# Editing a nanobody against an autophagy-related protein

The surface this nanobody covers includes a helix, the edge of a sheet, nearby loops and the C-terminal tail of its target, an autophagy-related protein from Pentapetalae. Every structure and outcome here is computed, not measured in an assay.

Target sequence: MGKATAKRFKEEFTLEQRVQESRDMIAKHPDRVPVVAERYKKSDLPDLDKKKFLVPRDMPVGQFIRTLSGRLGVDPGKAMFVFVGNTLPQISSTIESVYNSYKEEDGFLYMCYGTENTFGSL

Starting nanobody: EVQLVESGGGLVQPGGSLRLSCVGSGRLYLADAMGWYRQAPGQEPEFLARIESDGTTKYADSVKGRFTISRDLAKSTVYLQMDYLKPEDTAVYYCNAIFRRPRIAAWGQGTQVTVSS

Co-folded model of the target and the binder:
């Protein structure tokens, strides 16, 4: 029944709106890729206030995680990771390689963030 | 950045043993903890074992007594010894490295373990 909680990016915008937005973002900044980062449903981290990012293509995933960690500012000392679909990308992979492999039809790469506690770790 | 590569998976009969290895490039010995998780098809990853930088170990109840985590810091390697394997242990096994400053978990790409007669 009613999960009247924070809306996901795909629930907030139509496919056509998302396609137009990603095309505009890429046209303005061809050295970057559009990424949507949202909280993993089982994480105790807060939701981000801004979910959309233009990420440099050559940025390692690990550096992007550091950027997200800084914005969230919670649970210092806990390690963060990101999920792409059912995949846990290596932190040494570039954002471009992850984008090319996993971008969705709307032109966005979708990531979920969590912490080391997410899967039952102590 | 640290890269992790798991190996040692394969097909094994019930009751058998395997030893998984996880070799890290870069500065793995700076990790605050290293661990093993597994993911069966259609499931989320499951924690199995962790070794802290001080050598303290923790295990999931489902594998306690059968699995042993260890490490060789000189070789930048973490091991998971798996004994008395069951069909339920069939999964892709991932190692990870936990850095708490900055707050990053590094993961490998996994190695398949299949327990089947």
């Amino acid at each position: 029944m009613g999960k009247a909680t924070a809306k996901r990016f795909k629930e907030e915008f139509t496919l056509e709106q998302r396609v137009q937005e990603s095309r505009d973002m890429i046209a303005k900044h061809p050295d970057r890729v559009p990424v949507v980062a949202e909280r993993y449903k089982k994480s105790d981290l807060p939701d981000l206030d801004k979910k959309k990012f233009l990420v440099p293509r050559d940025m390692p995933v690990g550096q992007f995680i550091r950027t997200l960690s800084g914005r969230l500012g919670v649970d210092p000392g806990k390690a963060m990771f990101v999920f792409v679909g059912n995949t846990l990308p290596q932190i040494s992979s570039t954002i471009e390689s992850v984008y090319n492999s996993y971008k969705e039809e709307d032109g966005f790469l979708y990531m979920c963030y969590g912490t080391e506690n997410t899967f039952g770790s102590l | 950045e640290v890269q992790l590569v798991e190996s040692g998976g394969g097909l094994v009969q019930p009751g058998g043993s395997l030893r998984l290895s996880c070799v890290g490039s870069g500065r793995l010995y700076l990790a605050d903890a290293m661990g093993w998780y597994r993911q069966a098809p259609g499931q989320e990853p499951e924690f199995l074992a962790r070794i802290e930088s001080d050598g303290t170990t923790k295990y999931a109840d489902s594998v306690k007594g059968r699995f042993t985590i260890s490490r060789d810091l000189a070789k930048s390697t973490v091991y998971l010894q798996m004994d008395y394997l069951k069909p339920e242990d069939t999964a892709v096994y991932y190692c990870n490295a936990i850095f708490r400053r900055p707050r990053i978990a590094a993961w490998g790409q996994g190695t398949q373990v299949t327990v089947s007669s």

Numbering runs sequentially along each chain, not by an antibody scheme. The binder's CDR3 loop lies along the target strand carrying M80, beside the helix carrying G62 and R66, while its framework meets the tail around target F119. Each variant is compared with the parent sequence, the best design so far.

## 1. Positions 104 and 105

Do I to T at position 104 and A to R at position 105 hurt or help binding?

Result: They hurt predicted binding, and no reliable pose emerges. In the parent sequence, CDR3's I104 rests against target G62, R66 and I91, and A105 makes a backbone hydrogen bond with target M80. Added polarity or bulk may disturb this stretch, but the edits cannot be separated.

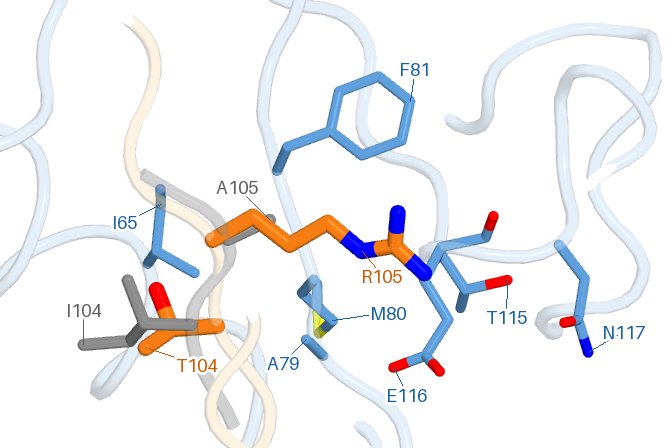
The edits at 104 and 105, laid onto the parent's pose near target I65, M80 and E116, with old side chains gray, new ones orange and target residues blue. These views use one predicted model apiece and draw its polar contacts as dashes; only those that persist from model to model count as bonds in the text.

## 2. Position 99

Is binding lost with F to H at position 99?

Result: Yes, predicted binding declines, and the pose becomes uncertain. This CDR3 phenylalanine only grazes target A79, so contacts explain little. Its hydrophobic ring may support the loop's own shape.

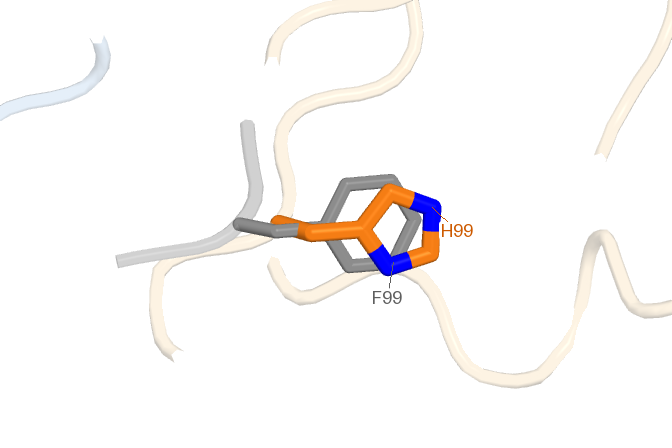
F to H at position 99, with no target residue close enough to draw.

## 3. Position 102

How does P to Q at position 102 affect the thermodynamic favourability of binding?

Result: It is predicted to go up, and this variant becomes the parent sequence. Proline lies against target R66, which glutamine merely brushes. Binder I104 trades target R66 for I65, and binder R103 leaves target K78. Removing proline's rigid ring may let CDR3 settle more comfortably.

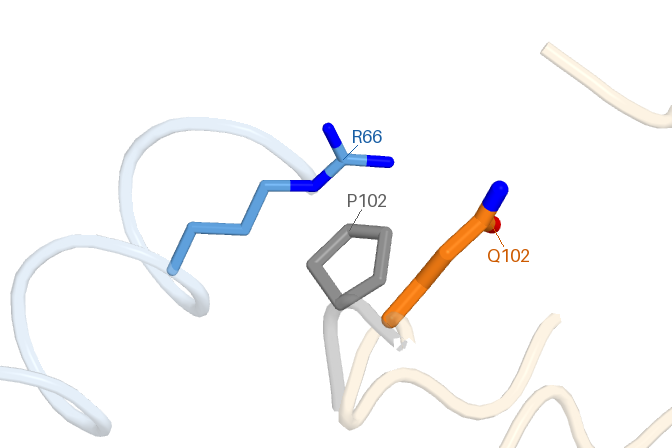
P to Q at position 102, beside target R66.

## 4. Position 104

Suppose we introduce I to V at position 104. What happens to binding?

Result: Predicted binding stays about the same, and the edit is not kept. Valine retains target I65 and I91 and exchanges G62 for R66, while binder E1 gains target P60. Either branched hydrophobic side chain appears to fit.

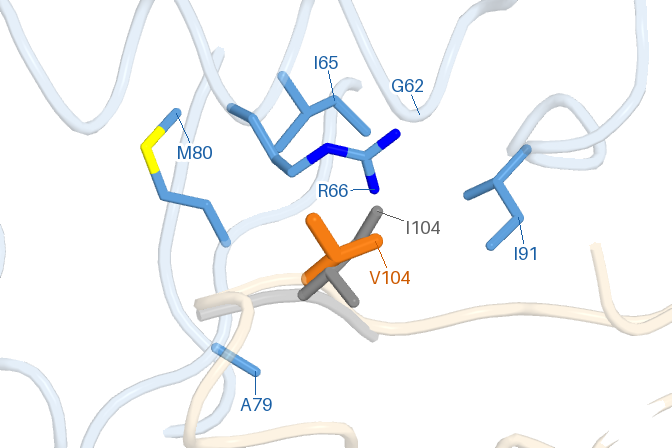
I to V at position 104, among target G62, I65, R66 and I91.

## 5. Positions 98, 103 and 104

How does binding shift, if at all, with I to F at position 98, R to L at position 103 and I to Y at position 104?

Result: It shifts sharply downward in the prediction, with no dependable pose. In the parent sequence, I98 touches target E116, R103 hydrogen bonds to the backbone of target V74, and I104 sits against the helix. Leucine has no side-chain donor and the rings need more room, so any of these edits could contribute.

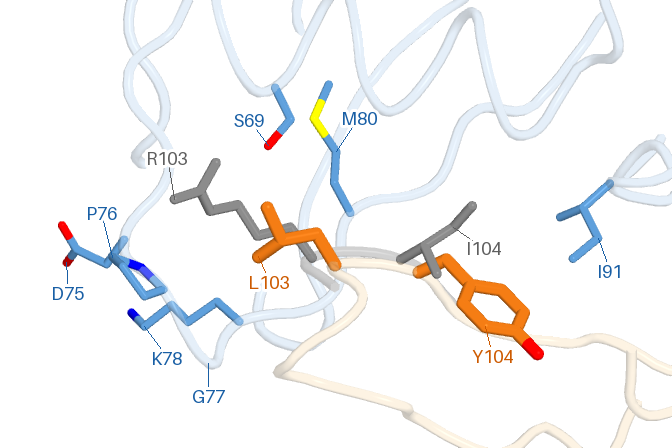
The edits at 103 and 104, near target S69, P76, M80 and I91.

## 6. Positions 100 and 105

Do R to H at position 100 and A to V at position 105 damage the interface?

Result: No, predicted binding benefits greatly, and both edits enter the parent sequence. Histidine replaces arginine's salt bridge to target E116 with a hydrogen bond, adds another to the backbone of target G77, and touches target K78. Valine keeps alanine's backbone bond to target M80 and contact with F81, and also packs against A79, M80 and E116. Both seem to fit more closely, though neither can be credited alone.

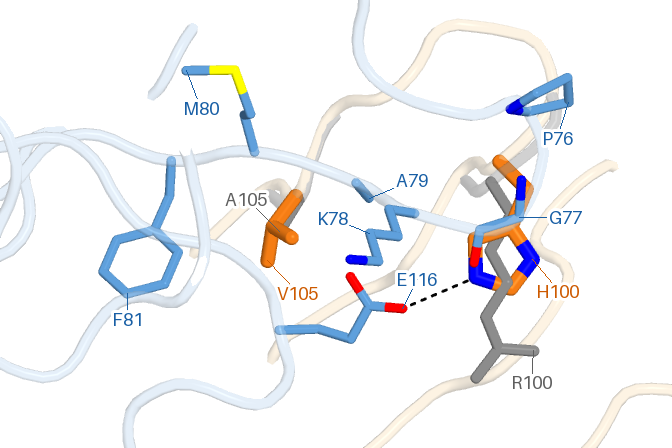
The edits at 100 and 105, with target G77, K78, A79, M80, F81 and E116.

## 7. Position 103

Does R to D at position 103 hurt or help binding?

Result: It hurts predicted binding. Aspartate keeps the backbone bond to target M80 and hydrogen bonds to S69, but loses target V74 and P76. Elsewhere, binder R50 gains a salt bridge to target E116 and binder E44 leaves target F119. A short acid probably cannot replace arginine's long reach and hydrogen bond donors.

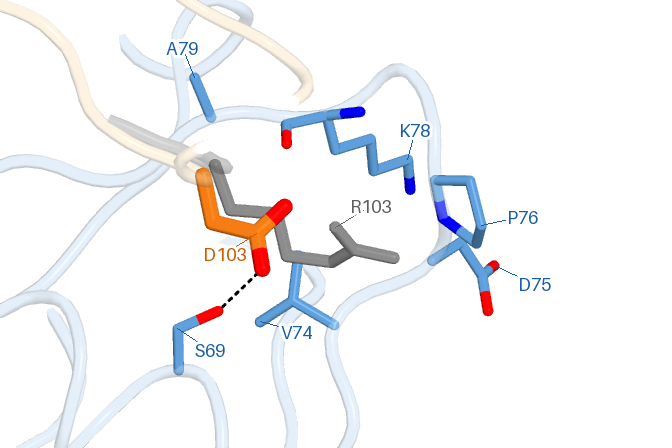
R to D at position 103, near target S69, V74 and P76.

## 8. Position 105

Is binding lost with V to P at position 105?

Result: Yes, predicted binding declines steeply, and no trustworthy pose remains. Valine pairs its backbone with target M80 and packs against A79, F81 and E116. Proline lacks an amide hydrogen and constrains the chain, which likely disrupts that strand-like pairing.

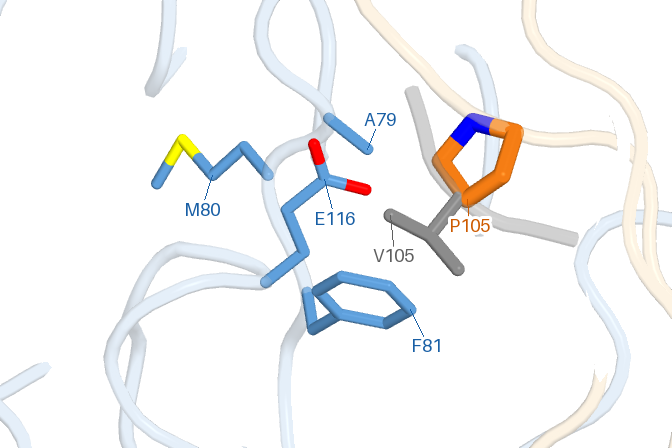
V to P at position 105, beside target A79, M80, F81 and E116.

## 9. Positions 98 and 99

How do I to L at position 98 and F to P at position 99 affect the favourability of binding?

Result: It is predicted to go down a long way. Residue 98 moves from target E116 to A79, and residue 99 loses its faint contact with A79. The unedited binder H100 also loses target G77 and K78, suggesting that the pair reshapes the loop.

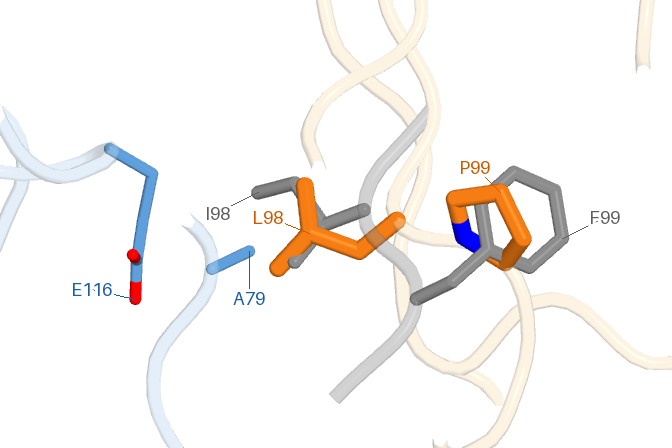
The edits at 98 and 99, near target A79 and E116.

## 10. Position 104

What happens to binding if we introduce I to F at position 104?

Result: Predicted binding decreases. Phenylalanine touches the same target residues, G62, I65 and I91. However, binder E1 loses its salt bridge to target R66, and binder Q3 and R103 lose packing on target S92 and P76, respectively. The larger ring may nudge its surroundings apart.

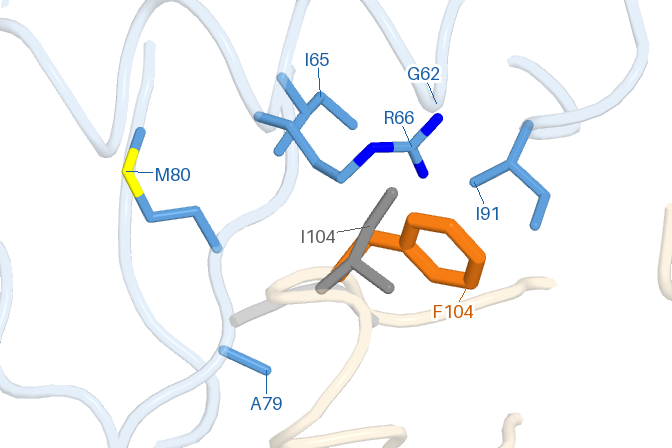
I to F at position 104, among target G62, I65, R66 and I91.

## 11. Positions 98, 104 and 106

Which way, if any, does binding shift with I to K at position 98, I to V at position 104 and A to S at position 106?

Result: The prediction shifts far downward and offers no firm pose. Valine at 104 is neutral in variant 4, so suspicion falls on the other edits. They put a charge where I98 packs against target E116 and a hydroxyl where A106 meets the hydrophobic target I91.

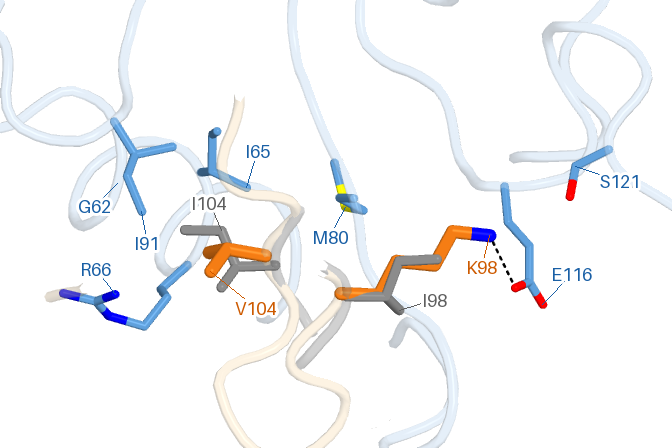
The edits at 98 and 104, with target I65, I91 and E116.

## 12. Positions 98, 99 and 104

Is the interface damaged by I to V at position 98, F to M at position 99 and I to V at position 104?

Result: No, predicted binding benefits, and this variant becomes the parent sequence. All three positions stay hydrophobic and keep their target partners. Binder Q102 gains a backbone hydrogen bond to target R66, binder E1 gains target P60, and binder Y37 moves its hydrogen bond from target E116 to S121. Packing on target F119 by E44 and on P76 by R103 is lost. Slimmer side chains may help the loop settle, but no single edit earns the credit.

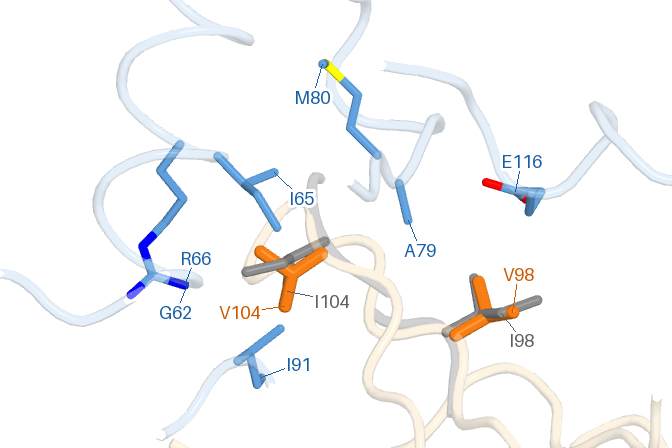
The edits at 98 and 104, with target G62, I65, I91 and E116.

## 13. Positions 103 and 106

Do R to V at position 103 and A to I at position 106 hurt or help binding?

Result: They hurt predicted binding badly. Valine keeps the backbone bond to target M80 but loses arginine's hydrogen bonds to S69 and V74. Isoleucine touches target I91 as alanine does, yet binder E1 loses target P60 and R66. Lost polar contacts and crowding at 106 are both plausible causes.

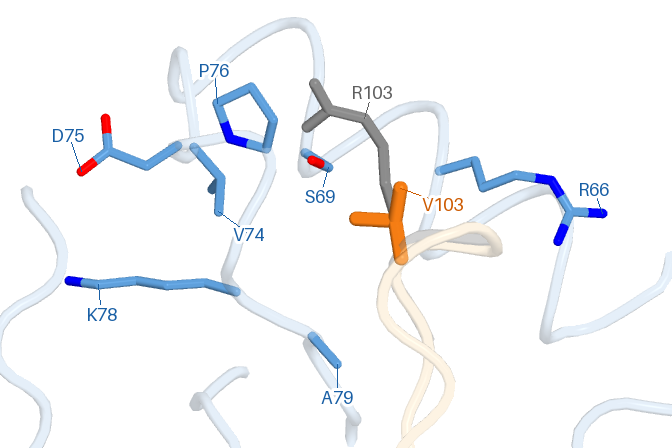
R to V at position 103, near target S69, V74 and P76.

## 14. Positions 50, 99 and 104

Is binding lost with R to H at position 50, M to S at position 99 and V to G at position 104?

Result: Yes, predicted binding declines sharply, leaving the pose unresolved. In the parent sequence, CDR2's R50 leans on target L122, M99 skims target A79, and V104 packs against target G62, I65 and I91. Glycine would empty that last site, though the other edits may also matter.

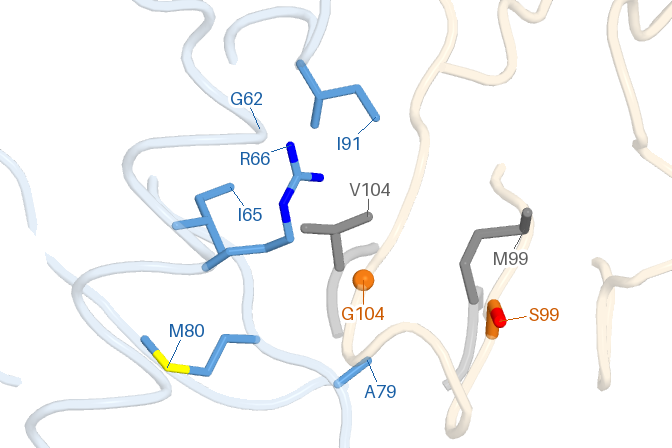
The edits at 99 and 104, near target G62, I65, A79 and I91.

## 15. Positions 98 and 103

How is the favourability of binding affected by V to L at position 98 and R to M at position 103?

Result: It goes down in the prediction. Leucine still touches target E116. Methionine keeps the backbone bond to target M80 but loses the hydrogen bonds to S69 and V74, and binder Y37 loses its bond to target S121. Length alone seems insufficient at 103, although leucine may share the blame.

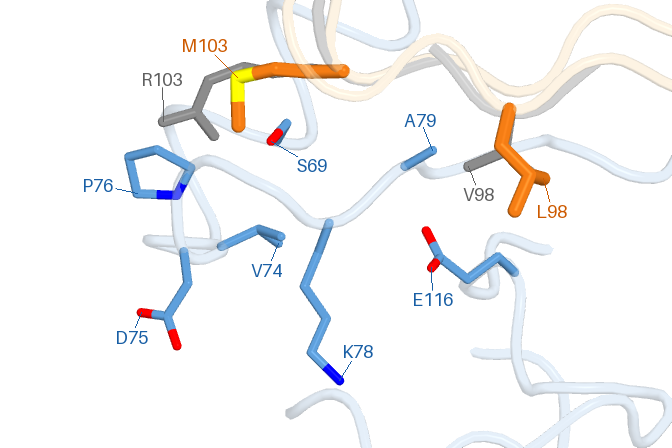
The edits at 98 and 103, with target S69, V74 and E116.

## 16. Positions 104, 105 and 106

Suppose we introduce V to I at position 104, V to L at position 105 and A to K at position 106. What happens?

Result: Predicted binding decreases greatly. Residues 105 and 106 keep their partners, but residue 104 gives up target I65 and I91 for R66, and binder E1 loses target P60, R66 and I91. Despite some new contacts elsewhere, three larger side chains together may overfill this stretch.

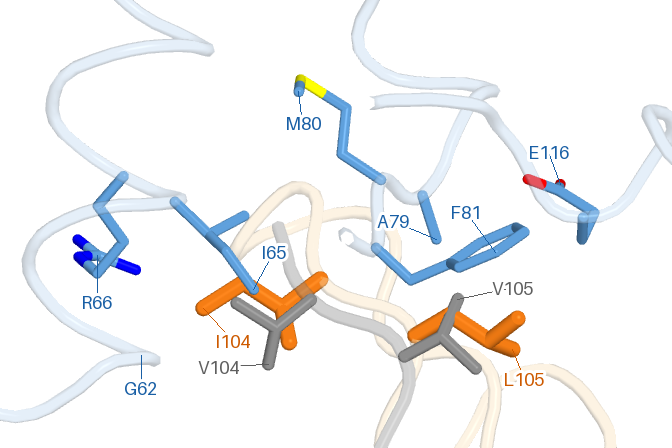
The edits at 104 and 105, with target G62, I65, R66, M80 and F81.

## 17. Position 50

Does binding shift at all with R to K at position 50?

Result: Predicted binding hardly shifts, and the parent sequence stays. Arginine rests on target L122, whereas lysine keeps the positive charge but only brushes S121 and L122. Close packing here appears to matter little.

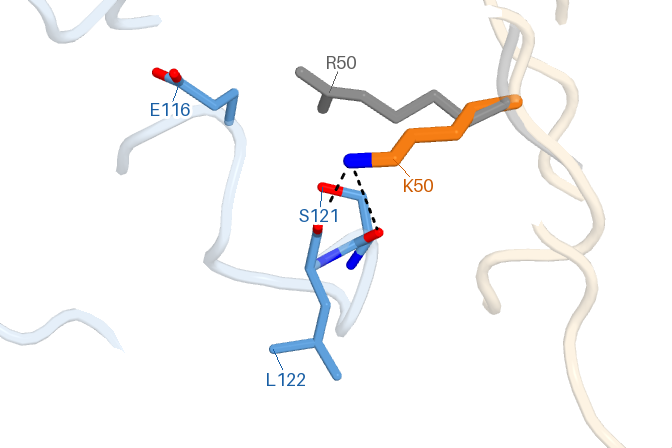
R to K at position 50, near target E116, S121 and L122.

## 18. Position 56

Does T to S at position 56 damage the interface?

Result: No, predicted binding holds about level, and the edit is not kept. Neither residue at this CDR2 position contacts the target consistently, so losing a methyl group probably changes little.

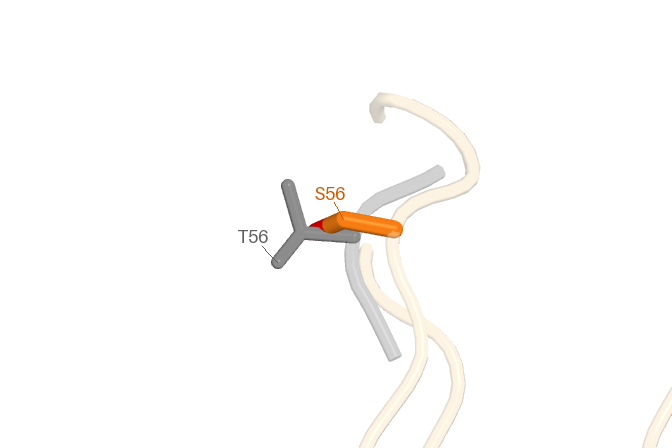
T to S at position 56, with no target residue close enough to draw.

## 19. Positions 100, 104 and 105

Do H to R at position 100, V to Y at position 104 and V to L at position 105 hurt or help binding?

Result: They hurt predicted binding severely. Arginine restores the salt bridge to target E116 but loses target K78 and the hydrogen bond to G77. Tyrosine keeps valine's partners, leucine trades target F81 for M80, and binder Q102 loses its bond to target R66. Crowding is plausible, though no edit is isolated.

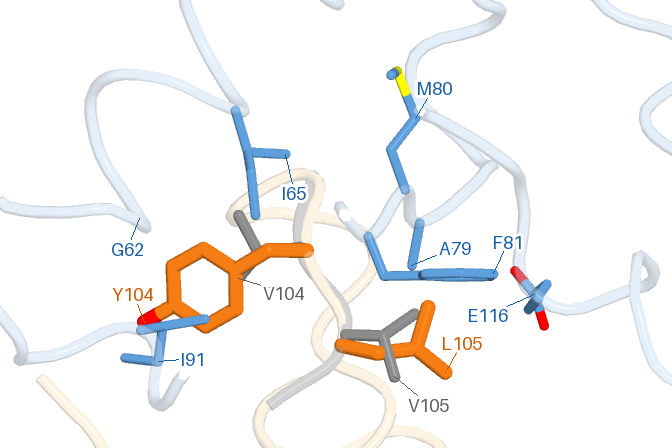
The edits at 104 and 105, with target G62, I65, M80, F81 and I91.

## What this target wants

The best design is variant 12, predicted to bind far better than the start, with a confidently modelled interface. It carries the CDR3 changes that give V98, M99, H100, Q102, V104 and V105.

Final nanobody: EVQLVESGGGLVQPGGSLRLSCVGSGRLYLADAMGWYRQAPGQEPEFLARIESDGTTKYADSVKGRFTISRDLAKSTVYLQMDYLKPEDTAVYYCNAVMHRQRVVAWGQGTQVTVSS

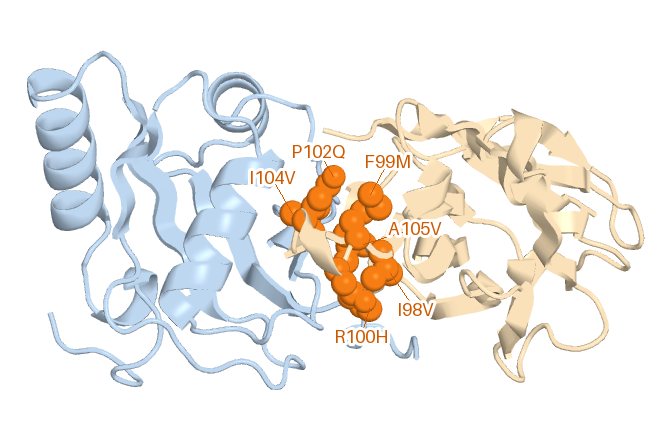
The final complex, with the target pale blue, the binder pale orange and side chains that differ from the start as orange spheres.

The predictions favor a CDR3 that pairs its backbone with target M80 through positions 103 and 105. Arginine suits 103, donating hydrogen bonds toward target S69 and V74. Valine or isoleucine suits 104, against target G62, I65 and I91. Valine at 105 and histidine at 100 are favored as a pair, covering target G77 to F81 and E116.

Around this core, they favor glutamine over proline at 102, hydrophobic residues at 98 and 99, and alanine at 106. The unedited framework also contributes contacts: binder E44 meets target K41 and K42, and binder Y37, P45 and F47 hold the tail.

The predictions argue against proline at 105, phenylalanine at 104, aspartate at 103 and histidine at 99, each tested alone. Combined edits suggest, less firmly, avoiding any replacement of R103 and extra bulk or charge across 104 to 106.